The target was magnesium-dependent phosphatase-1 from Plasmodiophoridae.

Target sequence: MMSGQRLIAFDLDGTIWSPEMYELWGGGGPPFRPHATTGDVVDQQGTRVRMLGDTRSILARVHETNDPSVVLAISSRTDEPDWAQICLNTMEVRPGIALKRLFTYECISKSAKTEHFRELNRKTGIPFSNMVFFDNEPGNIRLVSQLGVHCILTPDGVKHSHWQQAMSRLQNP

Starting minibinder: MRKYTDEEKEVFKLFKKLVRKLKKRGYNSEEREELLELMHDFENHPDEYDPKELMEFLKEQYG

Structure prediction before any mutation:
């Protein structure tokens, strides 16, 4: 019927953005407000939560291309899920386009990341071999790779080269 | 709005330093999670801790 879909999943803290949510403890955190000149967010102490690497431009292009065979997801074990949701709803990849609009599925919980991917597989029917995962932590890369997901370590955010690597690793959609 | 004393702010700085240190060691996921849970408890209940005693404990246990 339709070509097989490809799922690209992103970690949040240290992959999409920095600092990590727990690093805002000690007087930071909500309320968050837009940082108009960049599309980032600012917490109540003035700490900017900034998008890393080439992630903003990559996701803006994904939005513009609007390829129905590409599905975006989040896999995050952040220490402040509610703060992460505010950041997702407030950060922008382009003026007026919130980061959250790009993600069809969100696994934001302290469950093991392998359980996040089992849930994504159940919900989407997309095989692990048609999934890519970006994460800045080698341990998560090792664990999720065991499922057959194509994992790419992104220690300084997602770069254009990582995105190209992801697209080349996916089977024919 | 949350407000913390200067001593409590130093406790947060130490917590963050220790979490980053544990992350660089690759893992001990149980130890990192325990530290984060303690940090979160301090964040929510700072009045239940003596900051100087907590700093000393953190240095001995995780330092």
């Amino acid at each position: 019927m339709m070509s097989g879909q490809r799922l690209i999943a992103f970690d949040l803290d240290g992959t999409i953005w920095s600092p990590e949510m727990y690093e805002l403890w000690g007087g930071g955190g909500p309320p968050f407000r837009p940082h108009a000149t960049t599309g980032d967010v600012v917490d109540q102490q003035g700490t900017r939560v900034r998008m890393l690497g080439d992630t903003r431009s990559i996701l803006a292009r994904v939005h513009e291309t609007n390829d129905p065979s590409v599905v975006l997801a989040i896999s995050s074990r952040t220490d402040e899920p509610d703060w992460a949701q505010i950041c997702l709803n407030t950060m922008e990849v382009r003026p007026g386009i919130a980061l959250k609009r790009l993600f069809t599925y969100e696994c934001i919980s302290k469950s093991a990341k392998t359980e996040h991917f089992r849930e994504l597989n159940r919900k989407t029917g997309i095989p692990f071999s048609n999934m890519v995962f970006f994460d800045n932590e080698p341990g998560n890369i090792r664990l999720v790779s065991q499922l057959g997901v194509h994992c790419i370590l992104t220690p300084d955010g997602v770069k254009h080269s990582h995105w190209q690597q992801a697209m080349s690793r996916l089977q024919n959609p | 709005m949350r407000k913390y004393t200067d001593e409590e702010k130093e406790v947060f700085k130490l917590f963050k330093k220790l979490v980053r240190k544990l992350k660089k060691r690759g893992y001990n996921s149980e130890e990192r999670e325990e530290l984060l849970e303690l940090m979160h408890d301090f964040e929510n209940h700072p009045d239940e801790y003596d900051p100087k005693e907590l700093m000393e404990f953190l240095k001995e246990q995780y330092g």

All structures and binding outcomes here came from computed predictions, and none was measured.

## Mutant 1

Once Y4->F + F12->L + M39->N were made, the predicted interaction with the target was severely undermined. Binder Y4, F12 and M39 had together covered target Y22, W25, G26 and G27. No reliable pose emerged for the mutant, so the loss could not be traced to particular contacts.

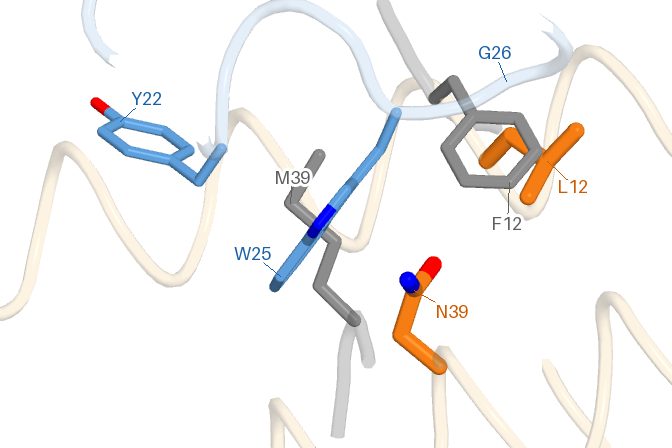
F12->L and M39->N near target Y22, W25 and G26, with old side chains in gray, new ones in orange and target residues in blue. The close-ups each come from a single predicted structure, whose polar contacts are dashed; a bond that most other predictions lack is treated as absent in the text.

## Mutant 2

In the Y4->R + V19->T + K23->N variant, the modelled interaction was greatly weakened. On the binder's first helix, T19 still lay against target Y22, but neutral N23 could not replace lysine's salt bridges to target E20 and E137. Binder R4 only grazed the target's glycines. The pose shifted, and binder R32 and E33 each lost a salt bridge too.

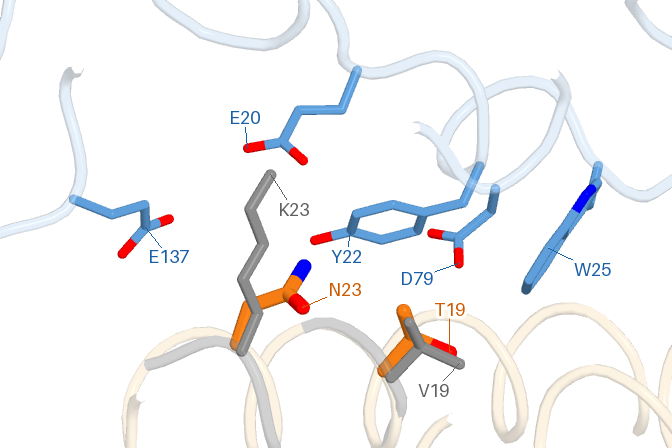
K23->N and V19->T with target E20, Y22 and E137, the old binder laid onto the new pose.

## Mutant 3

Taken alone, the V19->I + E43->N variant was predicted to bind more tightly than the starting design, and it became the working design. Binder I19 still rested on target Y22. N43, on the second helix, kept glutamate's packing against target W25 and its hydrogen bond to the target G26 backbone. Extra nonpolar bulk or one less negative charge may have helped, but the unchanged contacts did not explain the gain.

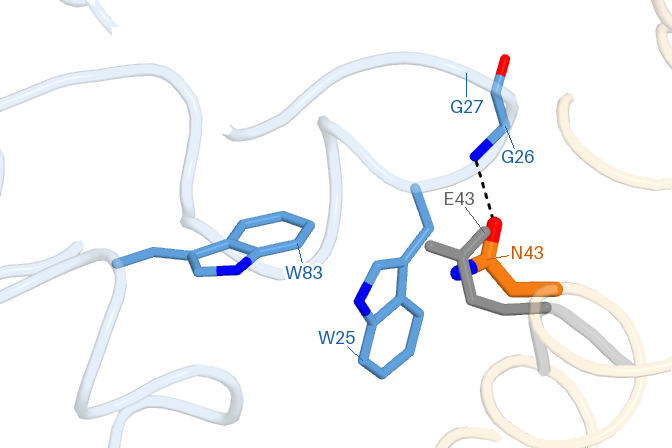
E43->N beside target W25, G26, G27 and W83.

## Mutant 4

With Y27->N + E33->R + L36->R in place, the predicted interaction was badly undermined. Reversing the charge at binder position 33 removed salt bridges to target R77 and K110. Binder R36 paired with target D79 but also brought positive charge near target K110, so this basic patch seemed a poor home for arginines. Binder loop position 27 had no lasting contact before or after.

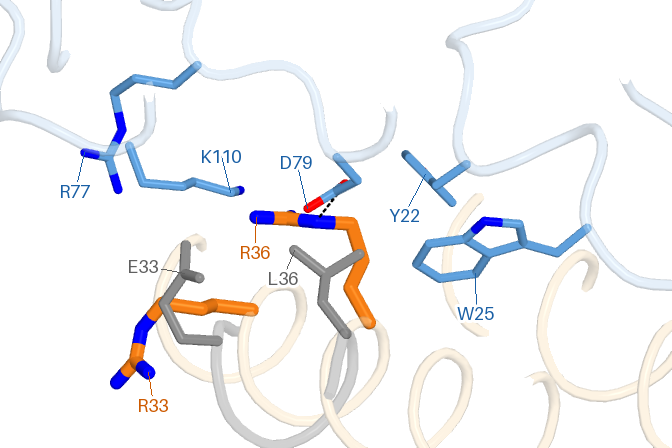
L36->R and E33->R with target Y22, R77, D79 and K110.

## Mutant 5

In the K16->Y + M39->L variant, the computed interaction was much weaker. Binder Y16 hydrogen-bonded to the target backbone at E23 and W25, and L39 retained methionine's packing on target Y22 and W25. Farther away, binder E33 lost both salt bridges. That loss, or removing a positive charge beside target E23, may have outweighed the packing.

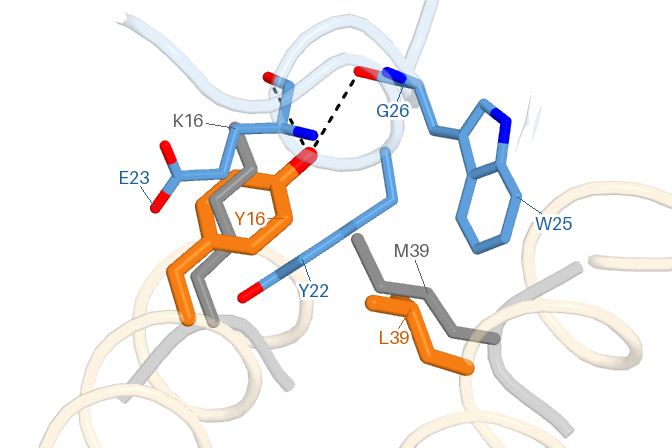
K16->Y and M39->L against target Y22, E23 and W25.

## Mutant 6

The E33->D + M39->G + N44->H variant was expected to bind more tightly than the working design, and all three edits were carried forward. Binder H44 reached a new patch, hydrogen-bonding to target E80 and packing against E80 and W83. The shorter D33 kept the bridge to target R77 but not K110.

Binder G39 hardly met target W25, while binder K16 and I19 gained packing on that ring. Removing methionine may have let the tryptophan settle against the first helix, though no edit was tested separately.

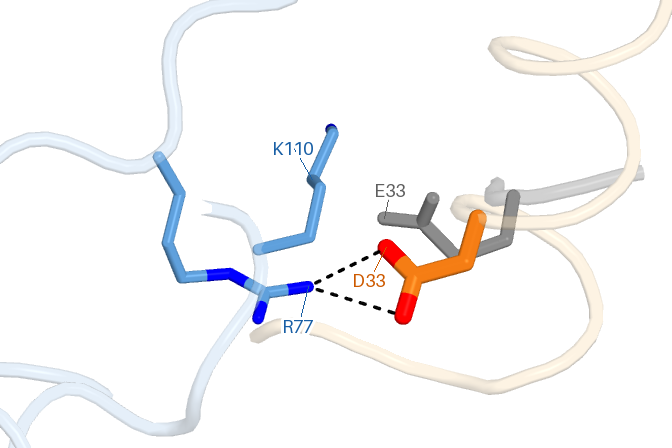
E33->D near target R77 and K110.

## Mutant 7

Once I19->V + L36->Y were introduced, the modelled interaction was sharply undermined. The smaller binder V19 no longer reached target W25, and Y36 touched target D79 but lost Y22. The binder's loop between the helices also lost two hydrogen bonds, from its G26 backbone to target G139 and from its N28 to target N140. Poorer packing around the two rings may have unsettled the loop.

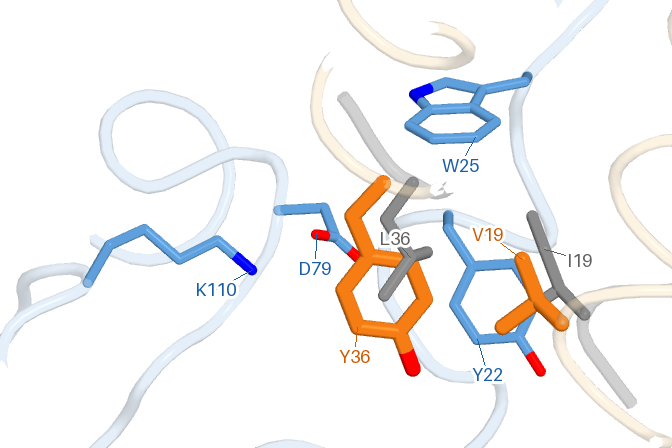
L36->Y and I19->V with target Y22, W25 and D79.

## Mutant 8

In the K16->E + H40->A variant, the predicted interaction was weakened. Binder K16 had lain along target Y22, E23 and W25 and hydrogen-bonded to the backbone there. Glutamate lost all of this and put negative charge beside target E23. Binder A40 still touched target W25, making position 16 the likelier cause.

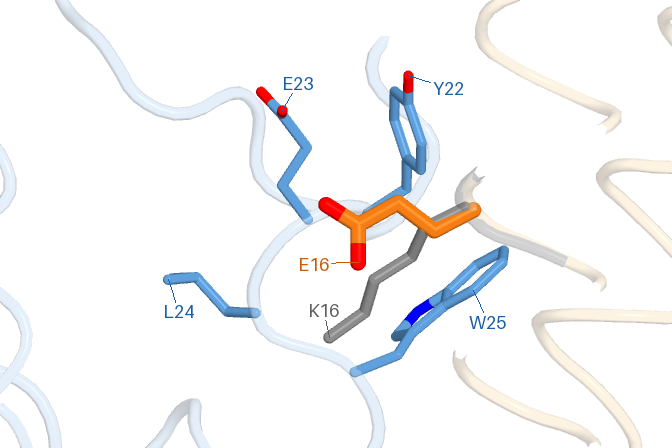
K16->E beside target Y22, E23 and W25.

## Mutant 9

The F12->Q + D33->E + G39->I variant was predicted to bind far less tightly than the working design. Binder Q12 stayed on target W25 and G26 and added a hydrogen bond to the target G27 backbone, while I39 packed against W25. However, the pose moved, binder E33 missed target R77, and binder R32 came near that same arginine. Glutamate had reached R77 in earlier designs, so the shift probably mattered more than its length.

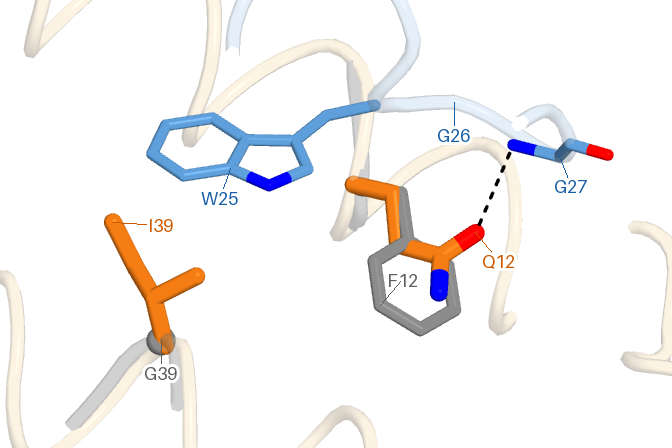
F12->Q and G39->I with target W25, G26 and G27, the old binder superposed on the new pose.

## Mutant 10

After R32->Q + H40->D, the computed interaction was heavily undermined. Binder Q32 lost arginine's salt bridge to target E137. Binder D40 remained against target W25 but placed a carboxylate near target E80. Both edits made the second helix more negative opposite acidic residues, a plausible reason for the drop.

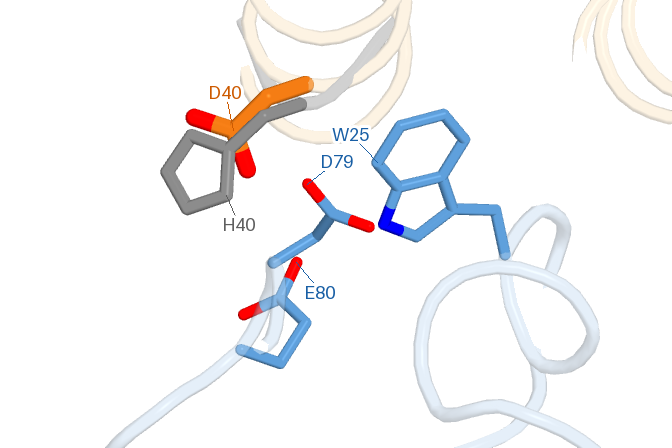
H40->D near target W25, D79 and E80.

## Mutant 11

In the L36->I + H40->P variant, the modelled interaction was greatly weakened. Binder I36 touched target K110 instead of Y22 and D79. P40 still met target W25, but proline lacks the backbone NH that a helix needs and may have distorted this one. The binder's loop hydrogen bonds and its R32 bridge to target E137 disappeared.

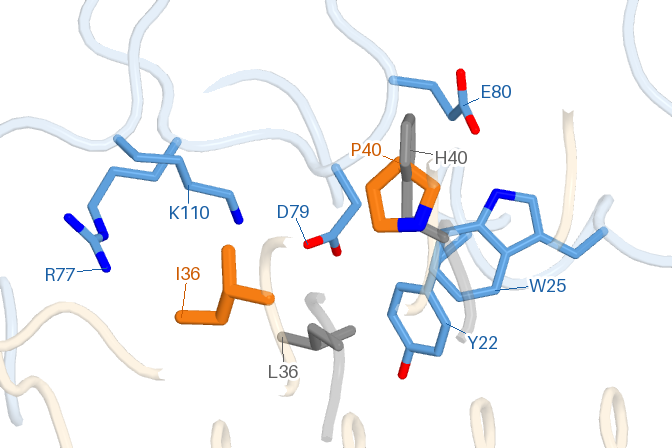
L36->I and H40->P with target Y22, W25, D79 and K110.

## Mutant 12

The R20->Y + K23->Y variant was expected to bind less tightly than the working design. The two basic binder residues had formed salt bridges with target E23, E20 and E137. Y20 merely brushed target Y22, and Y23 leaned on target E137. Uncharged rings appeared to be poor substitutes along this acidic stretch.

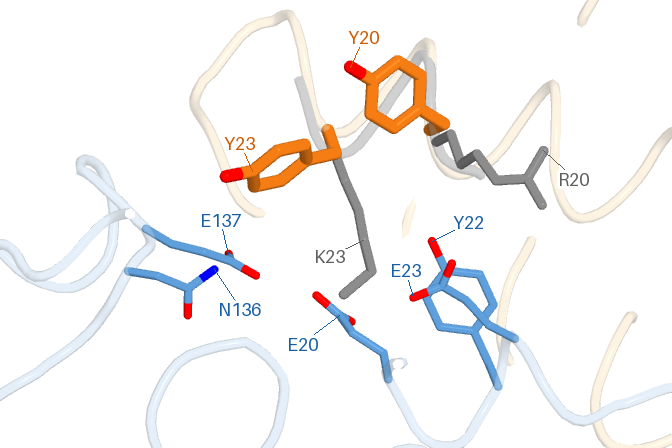
K23->Y and R20->Y facing target E20, Y22, E23 and E137.

## Mutant 13

Once F12->T + G39->L were made, the predicted interaction was severely undermined. Binder T12 kept phenylalanine's partners, target W25 and G26, though with a smaller side chain. Binder L39 and L36 now packed on W25, while I19 lost it. This fitted the idea that bulk at position 39 competed with the first helix for the ring, but the position 12 edit could also have been responsible.

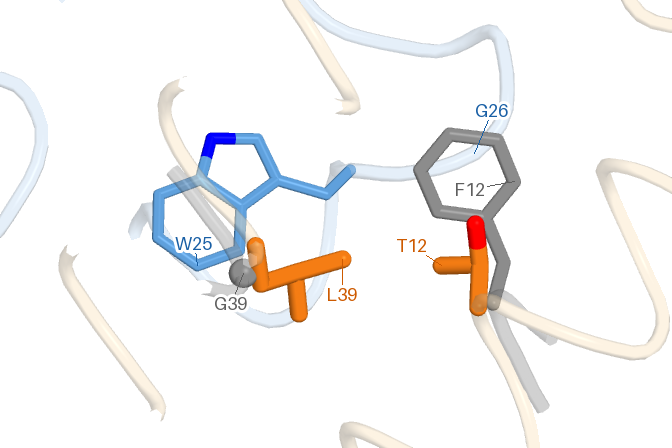
F12->T and G39->L around target W25 and G26.

## Mutant 14

In the I19->L + L36->F + N43->E variant, the computed interaction was weakened. Binder L19 and F36 kept their predecessors' partners, and E43 kept its hydrogen bond to the target G26 backbone while adding packing on target W83. The contacts offered no clear explanation.

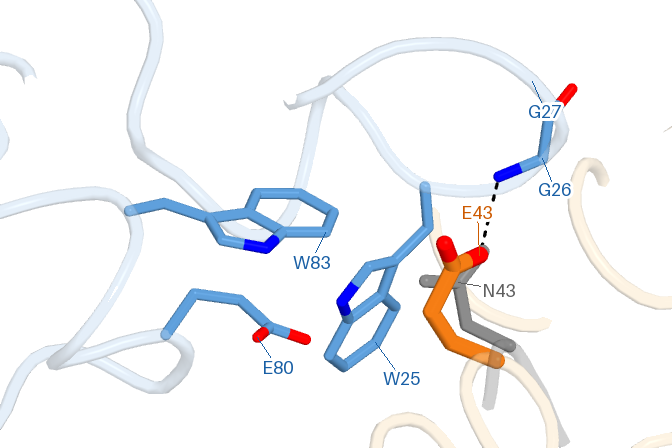
N43->E with target W25, G26, E80 and W83.

## Mutant 15

The M1->G + Y27->E + H44->N variant was predicted to bind less tightly than the working design. Binder G1 lost contact with target Q44, E27 lost tyrosine's faint contacts, and N44 let go of target E80 and W83. Binder H40 took over the hydrogen bond to E80 but left target W25, so one histidine apparently could not do the work of two.

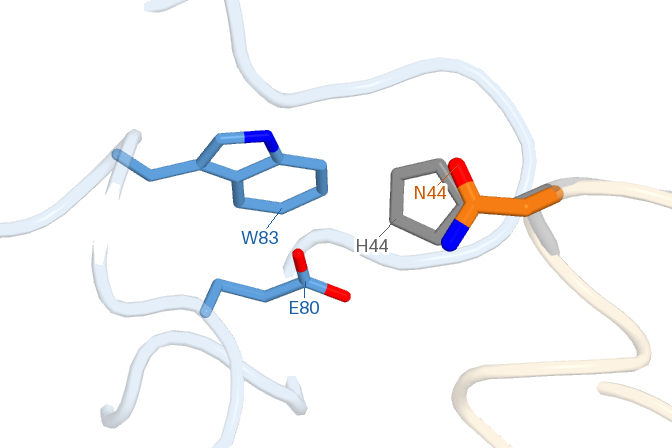
H44->N near target E80 and W83.

## Mutant 16

With R20->M + L36->F, the modelled interaction was strongly undermined. Binder M20 could not form the salt bridge to target E23. F36 touched target D79 but lost Y22, and the binder's loop lost its hydrogen bond to target G139. F36 had kept Y22 in mutant 14, so its fit seemed to depend on the accompanying edits.

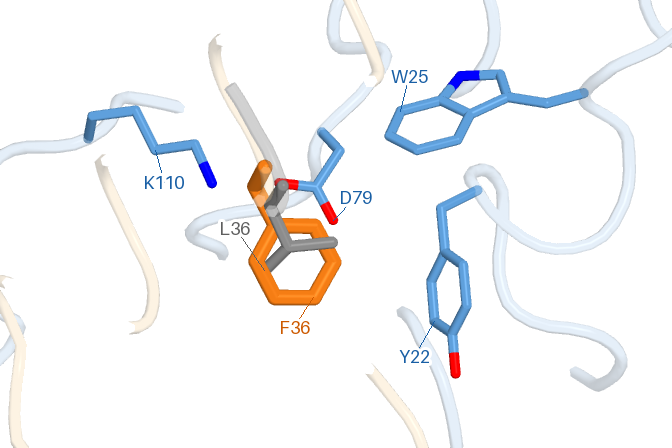
F36 from the L36->F edit with target Y22, W25 and D79.

## Mutant 17

In the N28->H + L36->W variant, the predicted interaction was weakened. Binder H28 hydrogen-bonded to target R77 instead of N140. W36 kept target D79 but lost Y22, and binder H40 came off target W25. The large indole may have fitted this space less well than leucine.

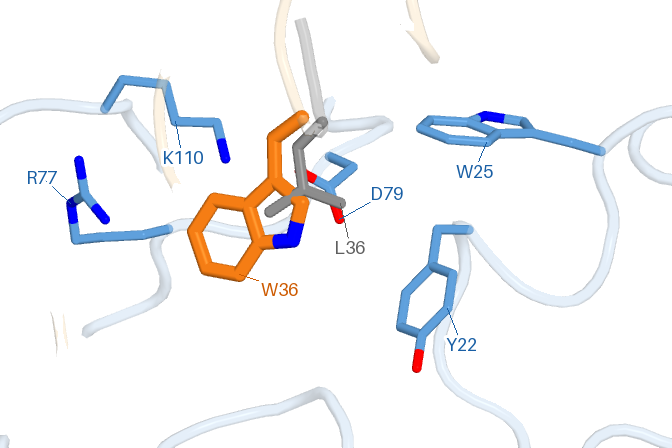
L36->W with target Y22, W25, R77 and D79.

## Mutant 18

The F12->L + D33->S + H40->L variant was expected to bind much less tightly than the working design. Both new leucines packed on target W25, and L40 also touched target E80. Neutral binder S33, however, lost the salt bridge to target R77, and both hydrogen bonds from the binder's loop vanished. Nonpolar packing did not appear to compensate for these polar losses.

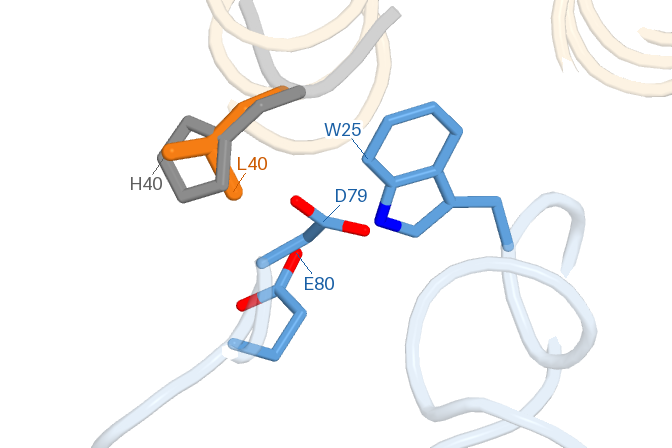
H40->L beside target W25, D79 and E80.

## Mutant 19

Once K23->S + Y27->E were made, the computed interaction was undermined. Binder S23 lost lysine's packing and its bridges to target E20 and E137. E27 made no lasting contact where tyrosine had skimmed target E137, G139 and R142. Binder R32 picked up a bridge to target E20, apparently too little to make up the difference.

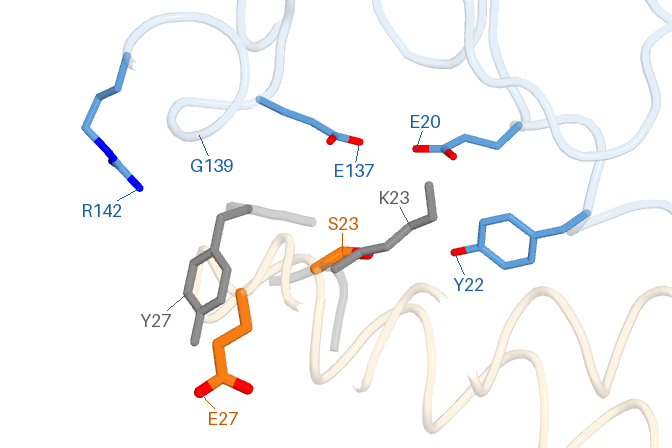
K23->S and Y27->E with target E20, Y22, E137, G139 and R142.

## What the predictions favor

The best design was mutant 6, carrying V19->I + E33->D + M39->G + E43->N + N44->H. It had a confidently modelled interface and was predicted to bind far better than the start.

Final sequence: MRKYTDEEKEVFKLFKKLIRKLKKRGYNSEERDELLELGHDFNHHPDEYDPKELMEFLKEQYG

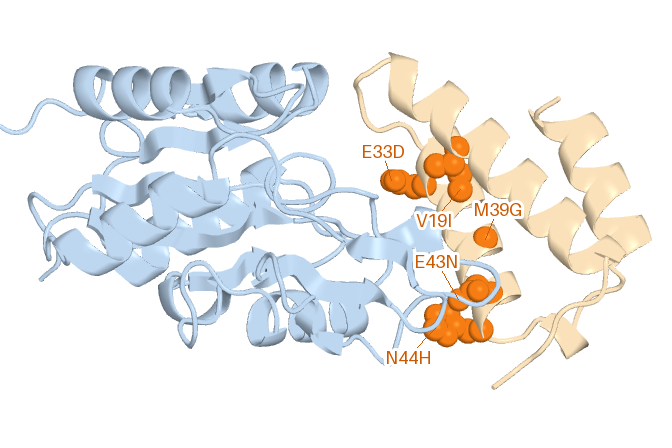
The whole final complex, with the target in pale blue, the binder in pale orange and side chains that differ from the start as orange spheres.

Edits always came in groups, so preferences at single positions remained inferences. The predictions favored close nonpolar packing around target Y22 and W25, supplied by an aromatic binder F12, aliphatic I19 and L36, and the long chain of K16. Histidine suited binder position 40 beside W25, and tiny glycine suited position 39. At the binder's N-terminus, M1 and Y4 added contacts with target Q44 and G26.

Around that core, the predictions favored matched charges: basic binder residues at 16, 20, 23 and 32 facing target E20, E23 and E137, and aspartate at 33 facing target R77. Hydrogen bonds completed the interface, from binder G26 and N28 to target G139 and N140, from binder N43 to the target G26 backbone, and from binder H44 to target E80, with H44 also packing on target W83.

The predictions argued against acids at binder positions 16 and 40, removing the charges at 20, 23, 32 or 33, and proline in the second helix. They also disfavored restoring bulk at 39 and replacing F12 or L36, since every mutant that did so fared worse, even when the local contacts survived.